A binder for this site on a Mycobacterium serine/threonine protein kinase must cover greasy side chains while accommodating the charged ones beside them. Burying hydrocarbon is generally favorable, but burying a charge without a partner is costly.

The target sequence, possibly a single domain, is: MVDCDQNTNQGGPSRAVYGLFANADLLKKAFDDDVAAVQLLNCPGAGPSPDGWHHDSTPTVTAGSIACGTYKNHPNVIWTNDAKLLLCDAYGDPPALEDLHTWWTNYGG

The starting binder, a nanobody, is: QVQLQESGGGLVQPGGSLRLSCAASGSLFGLFSVGWYRQPPGKQREWVATITLFGRESYADSVKGRFAISRDNAKNTVYLQMNDLKPEDTAVYYCNAYTSSSESWGQGTQVTVSS

The two are predicted to dock like this:
């Protein structure tokens, strides 16, 4: 699993930050608080966000939550890795949301 | 566990302004989110506004455009600027913060909006 700070120079985010939480309740609160400021959009190629995501190898097991949108006109992808109790928040300036989400599918998730 | 102390409440006329403060006993950099909640008389506590460690602000619909949340990391304090106050803003206002491992609440400060 790739840390959300890796590969920021190859189509990745202008900034990425993360937080590690002691339990699922704190992780959910942190995700919800972070997302509450986002002007939500569908993730590229997907339905409304936030939504669950899963690894390709275990498509029936939710691995975490993901949200796509903009924050103060910057593209933004926020996600959790529930097994790691990890919250990640990446945004572009650039890249655009589509490219940022593609980065997430290749390196973030 | 971080200790939180609210201040700045009081009696104000409709249309008036107040600024609430939430002072933390430690650095704000250890807190992932600081929020304001309020409990109107005879009602359940409700969310008002949140500012995250990343500086993101969010507001309940009932206060958007009238309230502004901010943080001063040098003073370890989060503020809630309340403008154009209305009688329905009358409540005890609480601040809430959490770290990666714990959540804390302040004792509350009374805001009363009355002519």
């Amino acid at each position: 699993m790739v840390d959300c700070d890796q590969n920021t120079n190859q189509g990745g985010p202008s900034r990425a930050v993360y937080g590690l939480f002691a339990n699922a309740d704190l992780l959910k609160k942190a995700f919800d608080d972070d997302v509450a400021a986002v002007q939500l959009l569908n993730c590229p190629g997907a339905g409304p966000s936030p939504d669950g995501w899963h690894h390709d190898s275990t498509p029936t097991v939710t691995a975490g939550s993901i949200a796509c949108g903009t924050y103060k006109n910057h593209p933004n992808v926020i996600w959790t890795n529930d097994a790691k109790l990890l919250l990640c928040d990446a945004y572009g300036d650039p890249p655009a949301l589509e490219d940022l989400h593609t980065w997430w599918t290749n390196y973030g998730g | 566990q971080v200790q939180l102390q609210e201040s700045g409440g009081g009696l104000v006329q409709p249309g008036g302004s107040l600024r609430l403060s939430c002072a933390a006993s430690g650095s704000l950099f250890g807190l992932f989110s600081v929020g304001w909640y309020r409990q109107p008389p005879g009602k359940q506590r409700e969310w008002v506004a949140t500012i995250t460690l990343f500086g993101r602000e969010s507001y309940a619909d009932s206060v958007k455009g009238r309230f502004a949340i901010s943080r001063d990391n040098a003073k370890n304090t989060v503020y809630l600027q309340m403008n154009d106050l209305k009688p329905e803003d009358t409540a005890v206002y609480y601040c809430n913060a959490y770290t990666s491992s714990s959540e804390s609440w302040g004792q509350g400060t009374q805001v009363t909006v009355s002519s």

Structures and outcomes here are all computed, so every statement about binding rests on prediction rather than measurement. Residues are numbered sequentially along each chain, with no antibody numbering scheme. Mutations are always in the binder, and each variant is built from and compared with the baseline, the best design so far.

Problem: Binder S33 in CDR1 hydrogen-bonds to target D33, while S58 in CDR2 rests on target A36 and A37. What do S33N and S58R do together?

Solution: The modelled interface is about as good as before. Both new residues keep the old contacts, and gains elsewhere, including a hydrogen bond from binder T52 to target D34, may offset losses such as the bond from binder Y37 to target K29.

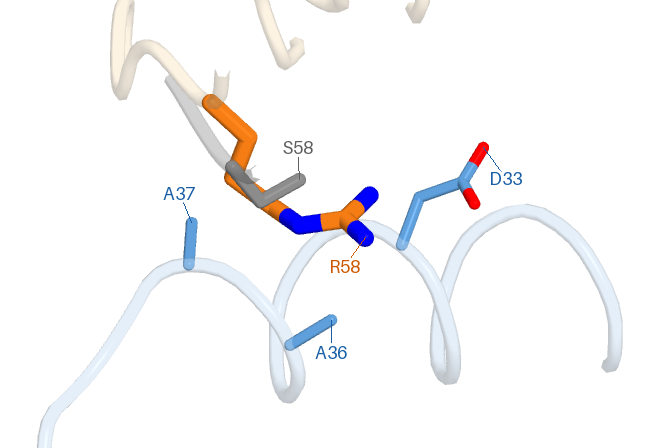
S58R near target D33, A36 and A37, with the old side chain gray, the new one orange and target residues blue. In every panel, a dashed line is a polar contact in that particular model; some don't hold up in repeat predictions, and the text doesn't count them.

Problem: Binder R56 in CDR2 forms salt bridges with target D34 and D89, lies against A37 and Y71, and hydrogen-bonds to N76. How does R56W fare?

Solution: Predicted binding hardly changes. The variant cannot be placed reliably, so why losing the charge costs so little is unexplained.

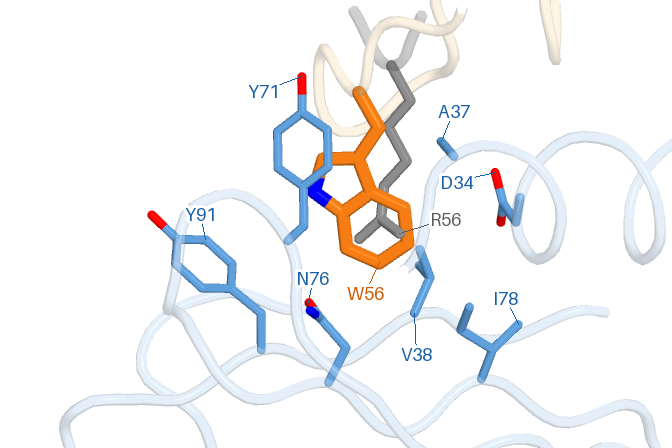
R56W with target D34, A37, Y71, N76 and D89's neighbor Y91.

Problem: Binder S58 sits on target A36 and A37, and S102 in CDR3 only grazes target L26. What follows from S58T with S102N?

Solution: The pair makes no real difference to the prediction. Both positions keep their contacts, although binder Y37 and E103 lose their links to target K29.

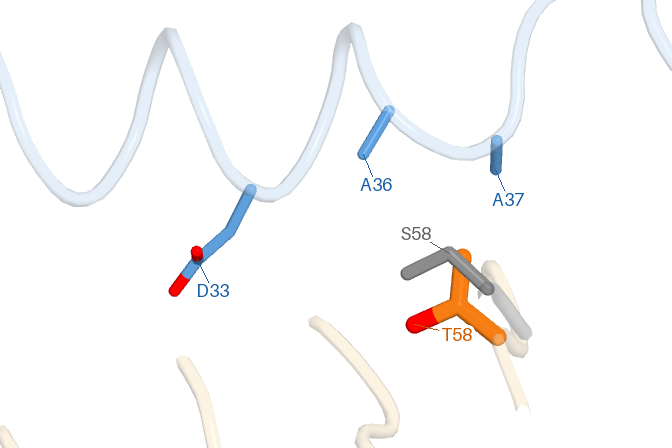
S58T beside target D33, A36 and A37.

Problem: Binder T50 in CDR2 leans on target D33. Does removing a methyl group with T50S matter?

Solution: The modelled interface holds level. S50 has no consistent partner, suggesting that the old contact contributes little.

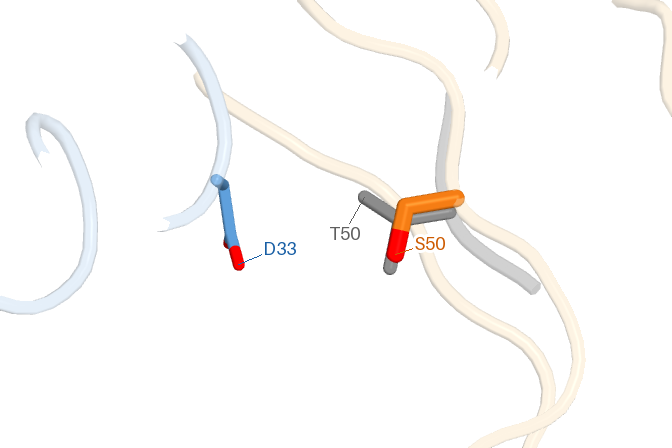
T50S beside target D33.

Problem: Binder F32 in CDR1 meets target F21, and F54 in CDR2 meets target V17. What is the effect of F32L with F54V?

Solution: The variant is a poorer predicted binder, with no dependable pose. Smaller side chains may cover the hydrophobic surface less well, but neither mutation can be blamed alone.

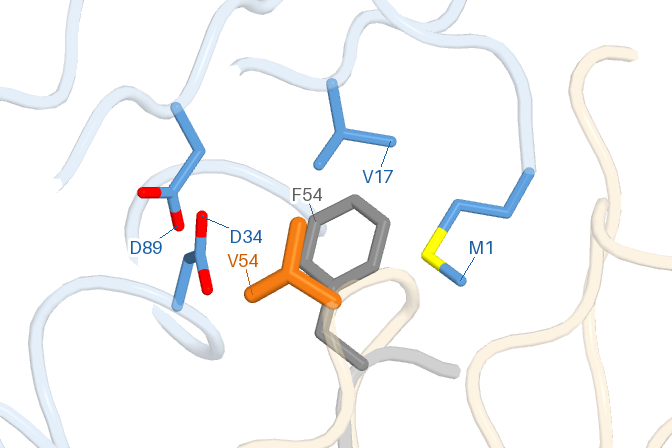
F54V with target M1, V17, D34 and D89.

Problem: In CDR3, binder T99 brushes target F21 and L26, while S100 contacts F21 and makes a backbone-to-backbone hydrogen bond with A22. How do T99L and S100W fare?

Solution: Together they are expected to hurt. The placement is uncertain, though the added bulk could disturb that backbone pairing.

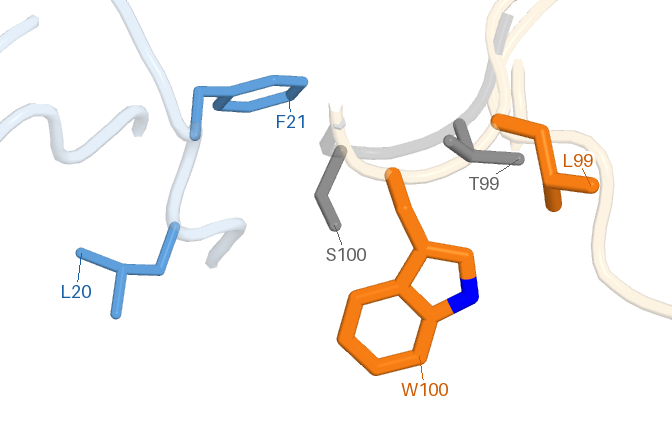
S100W and T99L, overlaid on the earlier design's pose, near target L20 and F21.

Problem: Binder S102 scarcely reaches target L26. What does S102T change?

Solution: Predicted binding stays much the same. T102 is equally peripheral, so its extra methyl probably has little to act on.

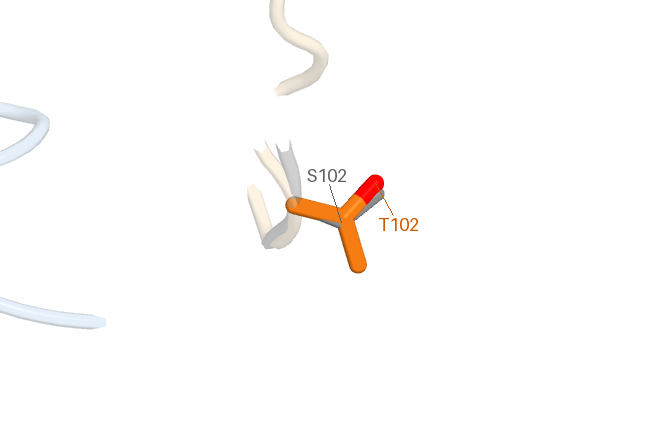
S102T, with no target residue near enough to draw.

Problem: Binder F54 lies on target V17, and T99 skims target F21 and L26. What happens with F54L and T99M?

Solution: The modelled interface deteriorates, and no clear pose emerges. Losing the ring at 54 is a plausible cause, but so is enlarging 99.

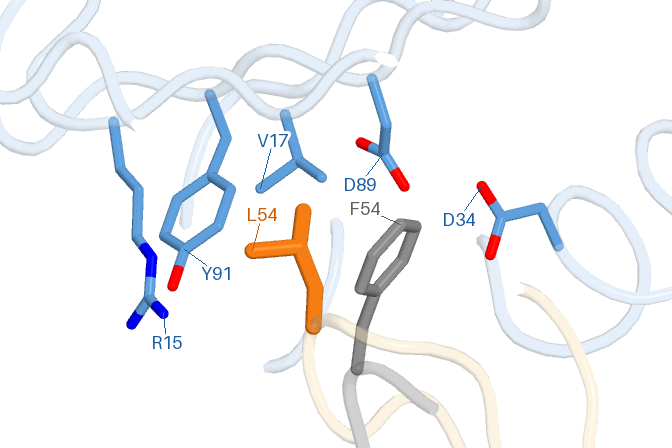
F54L among target R15, V17, D34, D89 and Y91.

Problem: Binder S58 touches target A36 and A37. What does S58R do on its own?

Solution: It is expected neither to help nor to hurt appreciably. R58 rests on the same alanines and finds no salt bridge, so its charge seems to go unused.

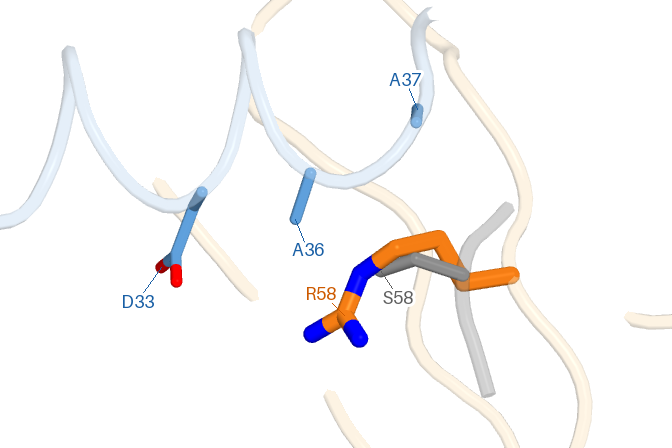
S58R with target D33, A36 and A37.

Problem: Binder T52 in CDR2 lightly touches target D34, while R56 pairs with both D34 and D89. How does T52S with R56D compare?

Solution: The combination is predicted to weaken binding. Its geometry is unresolved, but an aspartate facing the target's aspartates would likely be repelled. That could explain why it fares worse than the uncharged W56, although T52S may contribute.

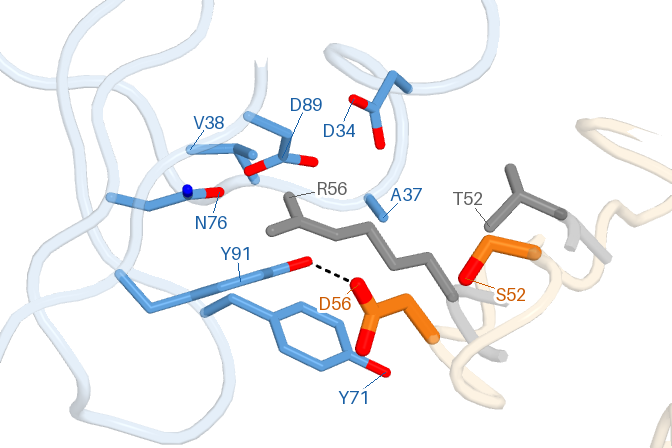
R56D and T52S near target D34, A37, Y71, N76 and D89.

Problem: Binder F32 contacts target F21. What comes of F32W?

Solution: The modelled interface improves, and this variant becomes the baseline. W32 keeps F21 and also reaches target M1, Y18, G19, A30 and L87. The larger ring probably fills a mostly hydrophobic space that phenylalanine leaves partly open. The gain comes despite binder R56 losing its salt bridge to target D34.

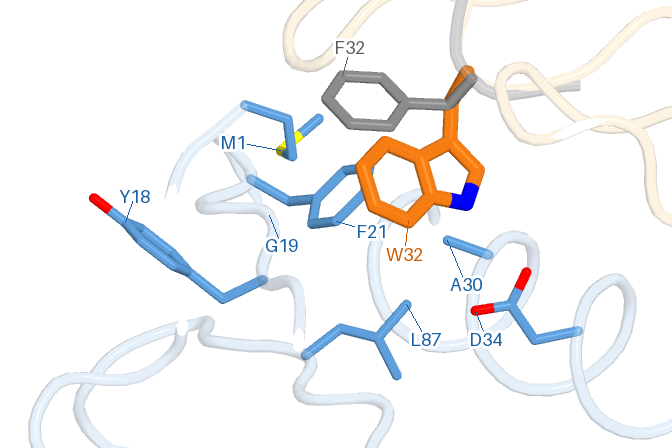
F32W among target M1, Y18, G19, F21, A30 and L87.

Problem: Binder W32 spans the patch around target F21, and R56 engages target A37, Y71, N76 and D89. What do W32N and R56I do?

Solution: This is a far poorer predicted binder, and its position on the target is uncertain. Both a broad ring and a charge pair are removed. Since R56W was tolerated earlier, the small, polar N32 is the stronger suspect, though it is not tested alone.

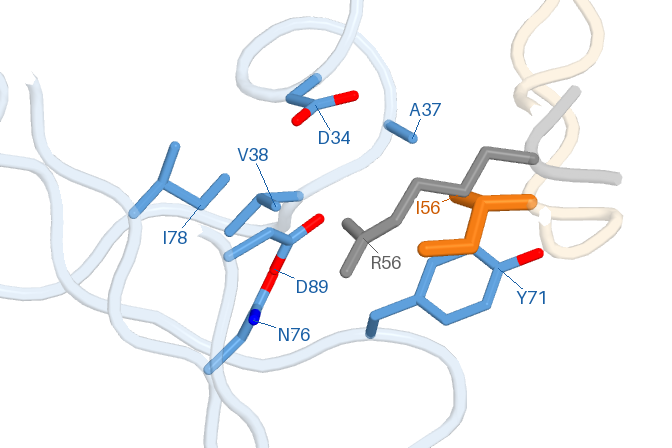
R56I with target D34, A37, Y71, N76 and D89.

Problem: Binder R56 has a salt bridge to target D89 and contacts with A37, Y71 and N76. How does R56K compare?

Solution: The prediction is essentially unchanged, so the baseline keeps arginine. K56 preserves those contacts and adds a salt bridge to target D34, suggesting that either cation suits this acidic spot.

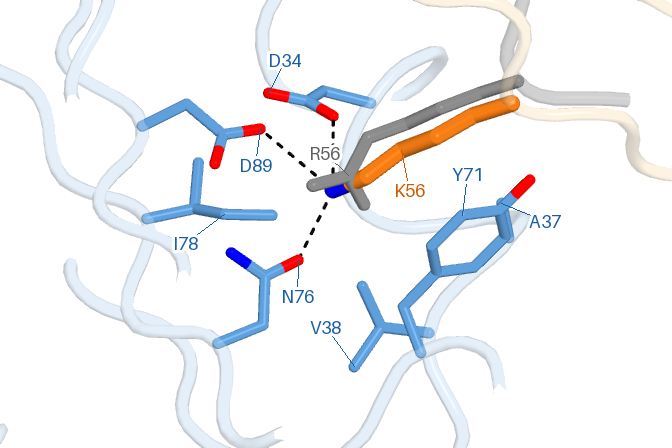
R56K with target D34, A37, Y71, N76 and D89.

Problem: Binder G55 in CDR2 just brushes target Y71. Y98 in CDR3 lies along the target's helical L26, K29, A30 and D33, hydrogen-bonding to D33 and to the backbone of K29 and A30. What results from G55Y with Y98W?

Solution: The modelled interface deteriorates sharply, leaving no trustworthy pose. Tryptophan lacks tyrosine's hydroxyl, and replacing glycine may strain CDR2, so either could be responsible.

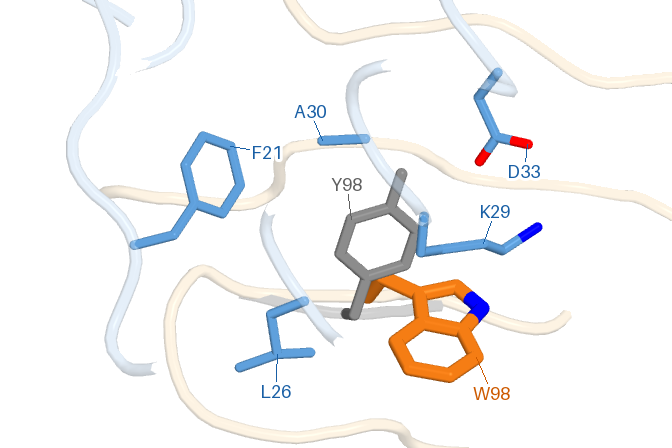
Y98W beside target F21, L26, K29, A30 and D33.

Problem: Binder F54 now touches target M1 and V17, while S100 contacts target F21 and pairs with the A22 backbone. What is the effect of F54W with S100L?

Solution: The pair is predicted to strengthen binding, and both mutations enter the baseline. W54 stays on V17 but leaves M1. L100 keeps its predecessor's contacts and adds target G19, while binder Y98 gains F21. Fuller coverage around F21 is a likely reason, although the credit cannot be divided.

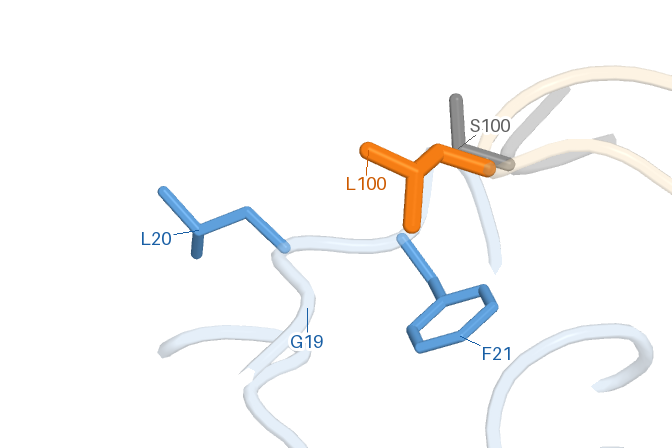
S100L beside target G19, L20 and F21.

Problem: Binder S33 hydrogen-bonds to target D33, and L100 covers target G19 and F21 while bonding to the A22 backbone. How do S33K and L100Y fare?

Solution: They are expected to hurt badly, and the model settles on no reliable arrangement. Lysine might seem suited to D33, but it could be too long here. Alternatively, a ring at 100 may crowd the site, which would also fit the earlier W100 variant.

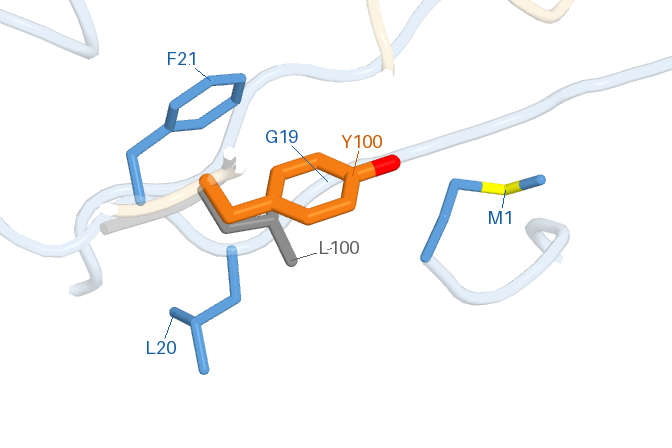
L100Y near target M1, G19, L20 and F21.

Problem: Binder W54 rests on target V17. Y98 contacts target F21, L26, K29 and A30 and hydrogen-bonds to D33. What do W54L and Y98W do?

Solution: Predicted binding weakens. L54 touches target R15, V17 and D89, but W98 retains only L26 and K29, and binder N96 and E103 lose their bonds to K29. Tryptophan appears to fit the helix less well than tyrosine, though every variant with an aliphatic residue at 54 has also lost ground.

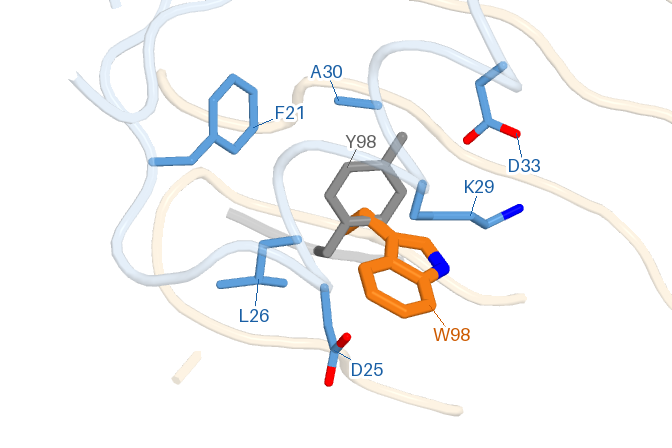
Y98W with target F21, D25, L26, K29, A30 and D33.

Problem: Binder R56 pairs with target D89, hydrogen-bonds to N76 and the D34 backbone, and touches A37 and Y71. S58 rests on target A36 and A37. What follows from R56K with S58P?

Solution: The variant is a better predicted binder, and both mutations are kept. K56 forms salt bridges to both D34 and D89, P58 stays on the alanines, and binder S33 loses its bond to target D33. R56K alone made little difference on an earlier baseline, so proline may help by stiffening the backbone, but S58P is never tested separately.

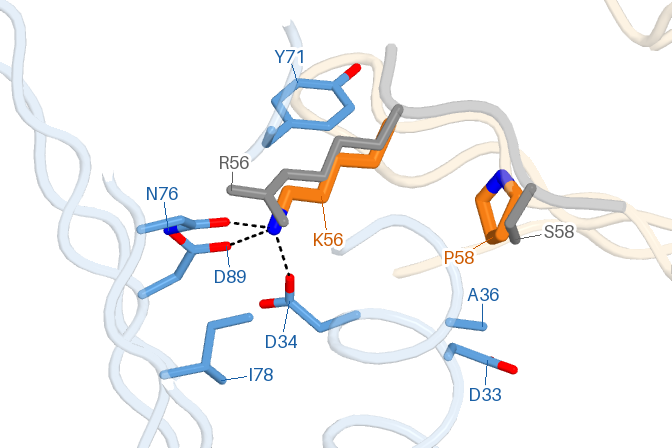
R56K and S58P near target D33, D34, A36, Y71, N76 and D89.

This variant is the overall best, a far better predicted binder than the start, with a confidently modelled interface. It carries F32W, F54W, R56K, S58P and S100L.

Its sequence is: QVQLQESGGGLVQPGGSLRLSCAASGSLFGLWSVGWYRQPPGKQREWVATITLWGKEPYADSVKGRFAISRDNAKNTVYLQMNDLKPEDTAVYYCNAYTLSSESWGQGTQVTVSS

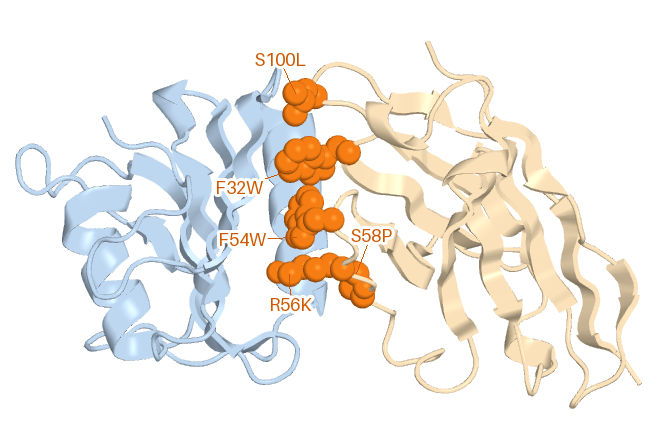
The final complex, target pale blue and binder pale orange, with side chains that differ from the start as orange spheres.

The predictions favor a broad aromatic at binder position 32, covering target V17, Y18, G19, F21 and L87. Tryptophan there is the only gain traced to a single mutation. With less certainty, because the changes come in pairs, they favor an aromatic at 54 over target V17, leucine at 100 beside target F21 with its backbone bond to A22, and proline at 58 on target A36 and A37.

On the polar side, the models favor keeping tyrosine at 98, which lies along the target helix and bonds to D33, and lysine or arginine at 56 facing target D34 and D89, although tryptophan is tolerated there. Binder Y37, N96 and E103 surround target K29 with polar partners, while conservative changes at 50 and 102 matter little.

The predictions argue against smaller side chains at 32 or 54, an acid at 56, tryptophan at 98 and large rings at 100. Lysine at 33 and bulk at 55 or 99 are also suspect. Each of these warnings comes from variants that carry a second mutation.